Antibody edits against an acyl carrier protein

A serine at the start of a helix, flanked by aspartate and leucine, marks the site on this target, an acyl carrier protein from an Omnitrophica bacterium. The binder is an antibody Fv. All structures and binding effects described here are predicted by models, and none is an experimental result.

Target sequence: MKTDEILHVIYDVIDDFNEEYDDYHLEKNPNTILFGPGRQLDSLGFVNLIVAVEERLCDETGQSLTLADEKAMSRQNSPFRTIATLSEYIQSRLEEQS

Starting Fv: VH: EVQLVQSGAEVKKPGASVKVSCKASGYTFTSRSIYWVRQAPGQGLEWIGEIFPKNSLTNFNEKFKSRATLTVDTSTSTAYLELSSLRSEDTAVYYCARGTHFEYWGQGTLVTVSS VL: DIQMTQSPSSLSASVGDRVTITCKASQNVDGDLAWFQQKPGKAPKGLIYSYDKLQSGVPSRFSGSGSGTDFTLTISSLQPEDFATYYCQQSSILKYTFGQGTKVEIK

In silico complex, binder last:
């Protein structure tokens, strides 16, 4: 799956999230902060977003990918920090499974 | 304006359970986690757990996971903490809080556990 | 499990003093650190989030700094309403840990 296709999945999830929750206006931008300092999401809001991305990726690729992983989330340079780093992480994880 | 209004003080015996309520207003209740924090007399703050009201997803401090239950009633915009098997060490003020950075707090609920 | 240790546990100060409170984490918290103020009989009030960002309505005499494991709350000129207990908090791994508190008392 190409980076642009992964970004599209993330942006679609963000659109659904912004419609559903009136307190959030997440920007569809590679630099948008999802996790760590500067985030809009509370911790469980973030977990819910990541699970929605997992579900959408499964629907689009047929691959069951678990992204919500405590070890990855606790890393100093978390792959969940921004939309860009999340997209790169997803791409690498999808390549590992194929 | 965001407000969190908690239920009144409780006195319980050891071994009982207590259920503290937190009624929220001034925002979309389902959109943000509710946190629970307690403070024993003369002591610091201790996080108990959190719940995301839309789907009741929870996350707990491991210390409380076996005795604490977090629930919500979205029709009344109310969150609940139930703590079972109470001990004298559970005597504390129990707070609910909300917001990514704990911006809003309830007034606290004193729970006293004594024989 | 991340432990948060504040220093000092208490201090006495006069109005106008510069007050510094430190918070040390047992491991890197990646700047996901907050400071709270609590007065007797009241709920805590947020002062600082993301280690150096002021909460809305917090006076500019409050500031936060630090990195990695070591963080500082500074009150540049202590006011009568600042006599309270201060807590740091981390949230870097989907868990929330408070420091034990620092009581700031009038000298």
């Amino acid at each position: 799956m190409k980076t642009d296709e992964i970004l599209h999945v993330i942006y679609d999830v963000i659109d659904d999230f912004n419609e559903e929750y009136d307190d959030y206006h997440l920007e569809k931008n590679p630099n948008t902060i999802l996790f760590g300092p500067g985030r809009q999401l509370d911790s469980l809001g973030f977990v819910n977003l990541i699970v929605a991305v997992e579900e959408r990726l499964c629907d689009e690729t047929g691959q069951s990918l678990t992204l919500a992983d405590e070890k990855a989330m606790s890393r100093q340079n978390s792959p969940f920090r921004t939309i860009a780093t999340l997209s790169e992480y997803i791409q690498s994880r999808l390549e590992e499974q194929s | 304006e965001v407000q969190l209004v908690q239920s009144g003080a409780e006195v319980k015996k050891p071994g009982a359970s207590v259920k503290v309520s937190c009624k929220a207003s001034g925002y979309t209740f389902t959109s943000r986690s509710i946190y629970w924090v307690r403070q024993a007399p003369g002591q610091g703050l201790e996080w108990i757990g959190e719940i995301f009201p839309k789907n009741s997803l929870t996350n707990f401090n491991e210390k409380f996971k076996s005795r604490a239950t977090l629930t919500v009633d979205t029709s009344t915009s109310t969150a609940y903490l139930e703590l079972s098997s109470l001990r004298s060490e559970d005597t504390a003020v129990y707070y609910c809080a909300r917001g990514t950075h704990f911006e809003y707090w309830g007034q606290g609920t004193l729970v006293t556990v004594s024989s | 499990d991340i432990q948060m240790t504040q220093s000092p546990s208490s201090l006495s100060a006069s109005v106008g003093d510069r007050v510094t409170i430190t918070c040390k984490a047992s491991q890197n918290v990646d700047g996901d650190l907050a400071w709270f103020q609590q007065k007797p009989g009241k709920a805590p009030k947020g002062l600082i989030y993301s280690y150096d960002k002021l909460q809305s309505g917090v006076p500019s005499r409050f500031s936060g700094s630090g990195s990695g494991t070591d963080f500082t709350l500074t009150i540049s000129s202590l006011q009568p309403e600042d006599f309270a207990t201060y807590y740091c908090q981390q949230s870097s791994i989907l868990k929330y840990t408070f420091g034990q508190g620092t009581k700031v008392e009038i000298k």

Numbering is sequential along each chain. Antibody residues are labeled heavy or light, and the residues they contact belong to the target. Each variant is compared with the parent sequence, the best design up to that point.

1. Heavy T58S changes a CDR-H2 residue that only grazes target L44. The calculation is indifferent, and the parent sequence stays. Serine makes the same marginal contact, so the lost methyl group probably matters little. Light I93 gains packing on target F35, F46 and M73 without evident benefit.

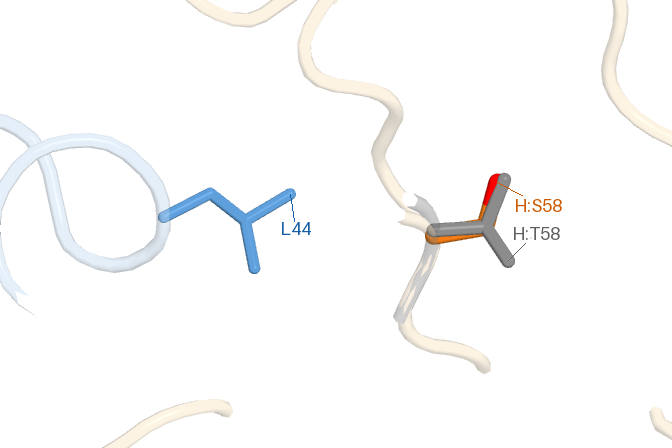
Heavy T58S beside target L44, with the old side chain gray, the new one orange and target residues blue. Throughout, dashed lines are the polar contacts of just the one model drawn; the text goes by what most predictions agree on, which may be fewer bonds.

2. Heavy F52Y, N55Q and N59T are combined with light L94I. In CDR-H2, heavy F52 packs on target Y21, L44, G45 and N48, heavy N55 hydrogen-bonds to N48, and heavy N59 skims L44. Light L94 rests on S43 and V47. The variant is disfavored by the calculation. The antibody adopts a different pose, with heavy Y52 on V51, heavy Q55 at E54 and light I94 on M73. The original side chains may fit the helix face better, but no edit is isolated.

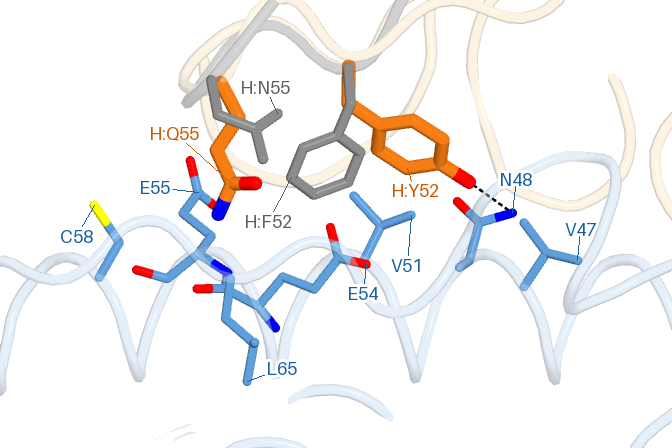
Heavy F52Y and N55Q near target N48, V51 and E54, with the parent laid onto the variant's pose.

3. This variant carries heavy F52T, L57Q and T100R and light L94S. Heavy F52, heavy L57 and light L94 cover the patch around target L44 and V47, while heavy T100 in CDR-H3 lies along R39 to D42 and bonds to the backbone of Q40 and D42. The calculation strongly disfavors it and yields no reliable pose. Stripping out hydrophobic side chains and putting arginine in a snug position could each contribute.

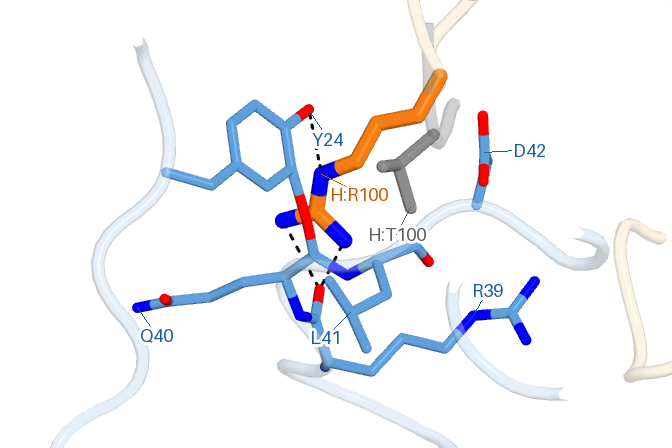
Heavy T100R with target R39, Q40, L41 and D42.

4. Heavy H101Y replaces a CDR-H3 histidine that hardly reaches target R39. The edit is favored by the calculation and enters the parent sequence. Tyrosine packs on R39 and hydrogen-bonds to its backbone, and heavy E50 gains a bond to S43. The longer, hydroxyl-tipped side chain appears to span a gap that histidine leaves open.

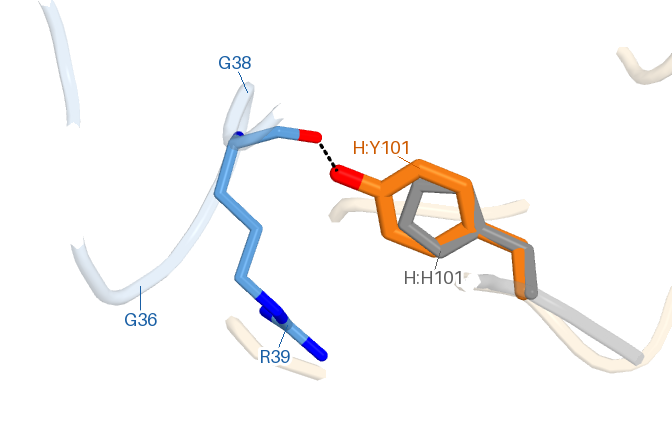
Heavy H101Y with target G36, G38 and R39.

5. Heavy S31D alters a CDR-H1 serine that packs on target Y21 and D23 and hydrogen-bonds to D23 and Y24. The calculation rates the two about equally, so the parent sequence is kept. Aspartate bonds to the backbone of D22 and D23 but brings its negative charge close to both, and the effects may cancel. The bond from heavy E50 to S43 is lost.

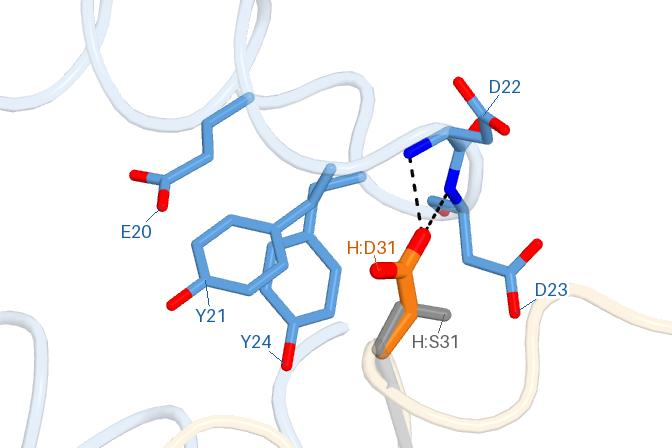
Heavy S31D with target residues E20 to Y24.

6. Heavy Y101R exchanges the tyrosine that packs on and bonds to target R39. This is strongly disfavored by the calculation. Arginine finds no stable contact, heavy E50 loses its bond to S43, and light D32 leaves G36. Losing the tyrosine interactions is a likely cause, perhaps compounded by a positive charge near R39.

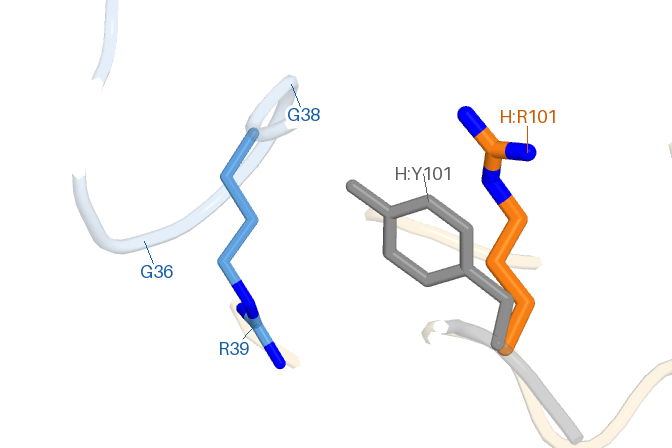
Heavy Y101R with target G36, G38 and R39.

7. Heavy R32H, Y35N and Y101D accompany light L94Q. Heavy R32 forms a salt bridge with target D23 and also contacts Y24 and Q40, heavy Y35 brushes D42 and S43, and heavy Y101 holds R39. Light L94 packs on F35, S43 and M73. The set is heavily disfavored by the calculation, and its placement on the target is uncertain. Several contacts are put at risk together, so the cost cannot be apportioned.

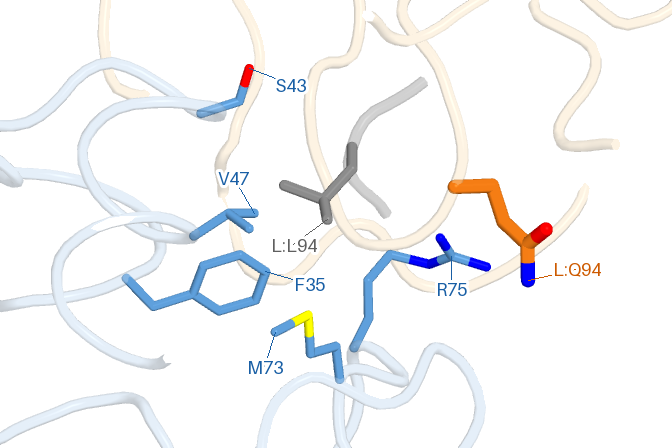
Light L94Q near target F35, S43, V47 and M73, with the variant laid onto the parent's pose.

8. Heavy S33D and Y101M are joined by light N28Q and S91N. Heavy S33 bonds to target D42 through both backbone and side chain, heavy Y101 and light S91 bond to R39, and light N28 grazes Q76. The calculation disfavors the combination. Heavy D33 keeps the backbone bond and adds one to L44, but sets its carboxylate beside that of D42. Heavy M101 and light N91 both lose the bonds to R39. Repulsion and a looser hold on R39 plausibly outweigh the new bonds from heavy Y35 and T100 to D42.

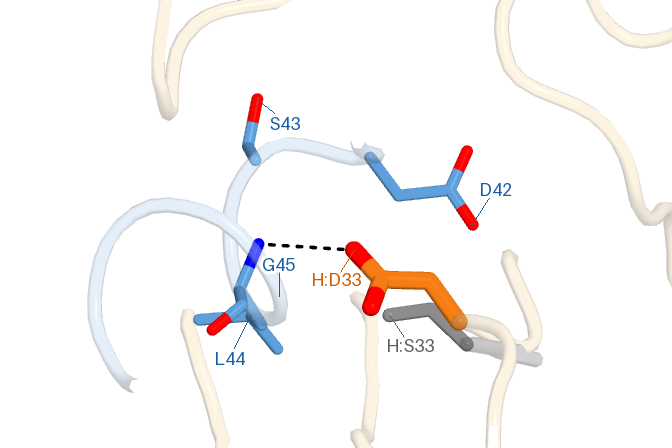
Heavy S33D with target D42, S43, L44 and G45.

9. Heavy S31D returns with heavy K54R and light Q55E and S92T. Heavy S31 contacts target Y21, D23 and Y24, and heavy K54 packs on E20 and Y21, forming a salt bridge with E20. Light Q55 has no steady contact, and light S92 skims F35 and M73. Favored by the calculation, this variant becomes the parent sequence. Heavy R54 keeps the salt bridge and adds a bond to the E20 backbone, heavy D31 behaves as before, and neither new light residue engages the target. Light I93 gains packing on F35 and M73. Since heavy S31D alone is neutral, the arginine is a plausible contributor, though it is not tested separately.

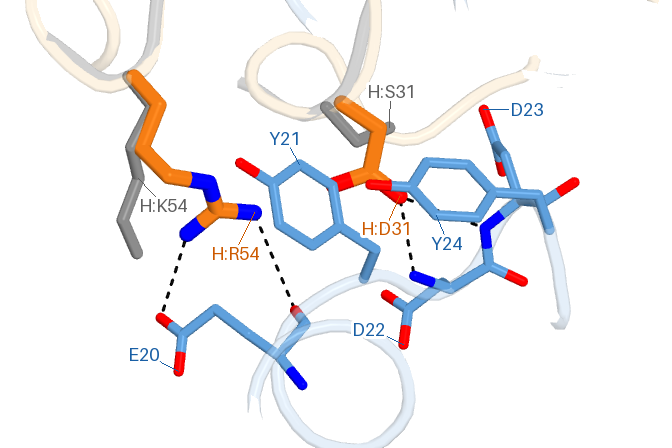
Heavy S31D and K54R with target residues E20 to Y24.

10. Heavy D31S, R54K and Y101H restore starting residues, and heavy F102W changes a position without steady target contact. The first three positions currently bond to the target backbone at D22 and D23, at E20, and at G38 and R39, respectively. The variant is disfavored by the calculation. Those bonds disappear, heavy T100 loses its hold on D42, and heavy W102 adds no contact. Undoing heavy Y101, the one edit here shown to help alone, probably explains part of the decline.

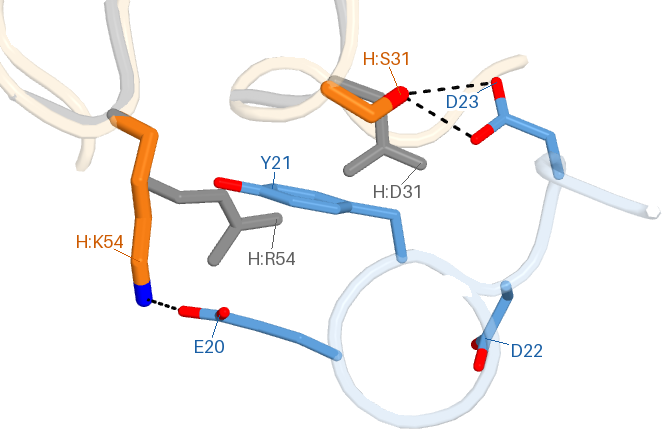
Heavy D31S and R54K with target E20, Y21, D22 and D23.

11. Light S50R enlarges a CDR-L2 serine that packs on target P37. The calculation disfavors the edit. Arginine packs on G38 instead, while heavy T100 loses its backbone partners Q40 and D42 and its packing on L41. The long side chain may push this target loop away from CDR-H3.

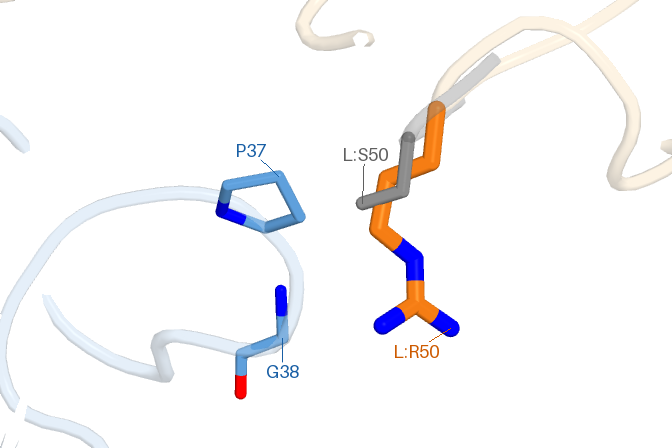
Light S50R with target P37 and G38.

12. Heavy R32S and F102W are paired with light Y51A. Heavy R32 now bonds only to the backbone of target Q40, and the other two have no steady contact. The calculation favors this variant, and all three edits pass into the parent sequence. Heavy S32 lightly touches Y24 and D42, heavy W102 and light A51 remain out of contact, and heavy T28 gains a backbone bond to D23. These contacts do little to explain the gain.

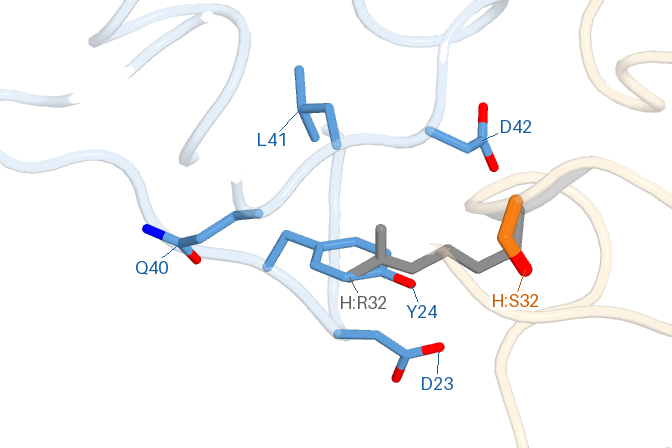
Heavy R32S with target D23, Y24, Q40, L41 and D42.

13. Heavy L57I and Y101F come with light G31N. Heavy L57 packs on target L44 and V47, heavy Y101 bonds to the R39 backbone, and light G31 grazes P37. The result is strongly disfavored by the calculation. Heavy F101 packs on R39 but lacks the hydroxyl for that bond, heavy I57 scarcely reaches L44 and N48, and light N31 packs on P37. The missing hydroxyl and poorer packing at heavy 57 are both candidate causes.

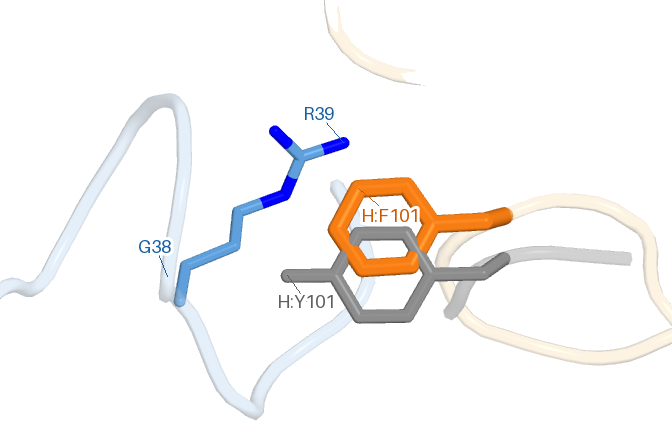
Heavy Y101F with target G38 and R39.

14. The edits are heavy D31N, N59H and Y101Q and light I93V. Heavy D31 lies against target Y21 to Y24, heavy N59 skims L44, heavy Y101 bonds to R39, and light I93 packs on F35, S43, M73 and S74. By a wide margin the calculation disfavors them, and no dependable pose emerges. Losing the tyrosine and shortening the isoleucine may both matter.

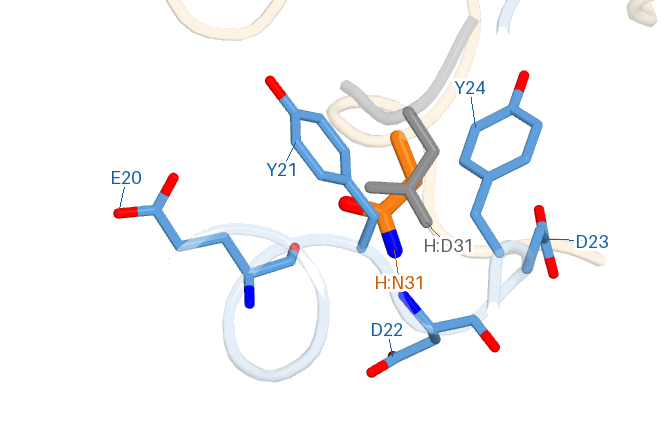
Heavy D31N with target residues E20 to Y24.

15. Heavy S33V, L57Y and Y101E are made with light D32Q. Heavy S33 bonds to target D42, heavy L57 covers L44 and V47, and heavy Y101 bonds to R39. Light D32 packs on P37 and forms a salt bridge with R39. This variant is sharply disfavored by the calculation, with no trustworthy pose. Removing the serine hydroxyl and these partners of R39 together probably undermines the polar core of the interface.

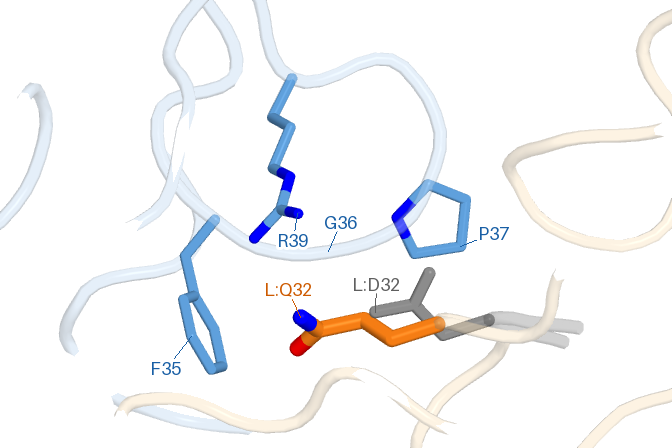
Light D32Q with target F35, G36, P37 and R39.

16. Heavy Y35K replaces a tyrosine that only brushes target D42. The calculation disfavors it, and the parent sequence stands. Lysine forms no salt bridge with D42, and light I93 loses its packing on F35 and M73, although light S50 gains a bond to the G38 backbone. The ring may support the neighboring loops more than it binds the target.

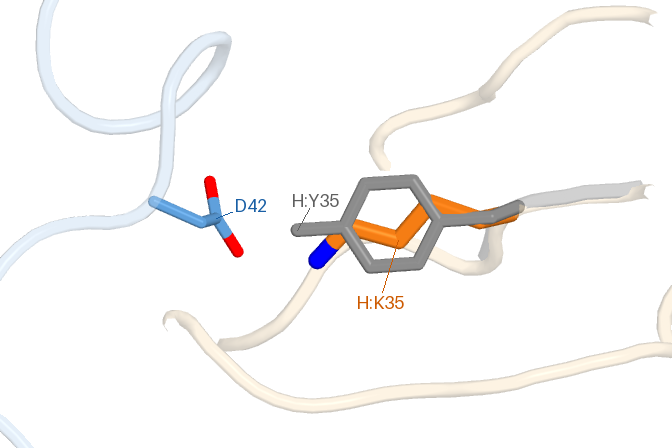
Heavy Y35K with target D42.

The best design is variant 12, which carries heavy S31D, R32S, K54R, H101Y and F102W and light Y51A, Q55E and S92T. The calculation strongly favors it over the start and predicts its interface with confidence.

Final Fv: VH: EVQLVQSGAEVKKPGASVKVSCKASGYTFTDSSIYWVRQAPGQGLEWIGEIFPRNSLTNFNEKFKSRATLTVDTSTSTAYLELSSLRSEDTAVYYCARGTYWEYWGQGTLVTVSS VL: DIQMTQSPSSLSASVGDRVTITCKASQNVDGDLAWFQQKPGKAPKGLIYSADKLESGVPSRFSGSGSGTDFTLTISSLQPEDFATYYCQQSTILKYTFGQGTKVEIK

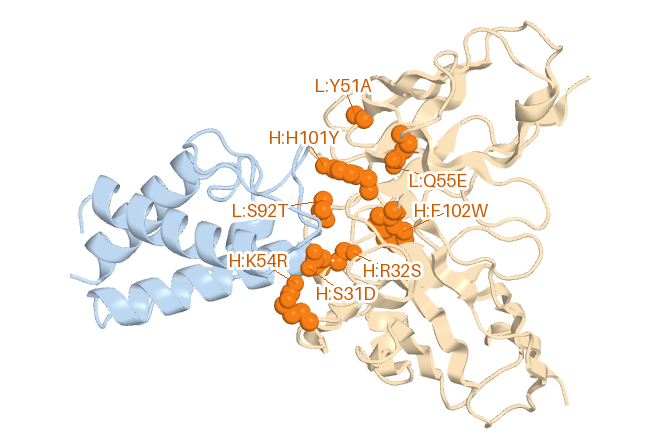
The final complex, with the target pale blue, the binder pale orange and side chains that differ from the start as orange spheres.

The predictions favor a binder that hydrogen-bonds along the target loop from R39 to D42. Tyrosine at heavy 101 has the clearest support, since it helps alone and every variant replacing it is disfavored. Small hydroxyl side chains at heavy 33 and 100 bond to D42 and the adjoining backbone, light D32 pairs with R39, and light Y96 bonds to S43.

Around this core, the modeled interface uses hydrophobic heavy F52 and L57 on target L44 and V47, heavy N55 for a bond to N48, and light I93 and L94 across F35, S43, L44 and M73. Evidence for these comes from contacts and combined edits. The acidic target loop at D22 and D23 tolerates aspartate at heavy 31, which bonds to its backbone.

The predictions argue against arginine at heavy 101 or light 50 and lysine at heavy 35, each disfavored alone. More tentatively, they discourage a carboxylate at heavy 33 beside target D42 and polar replacements for the hydrophobic side chains over the helix.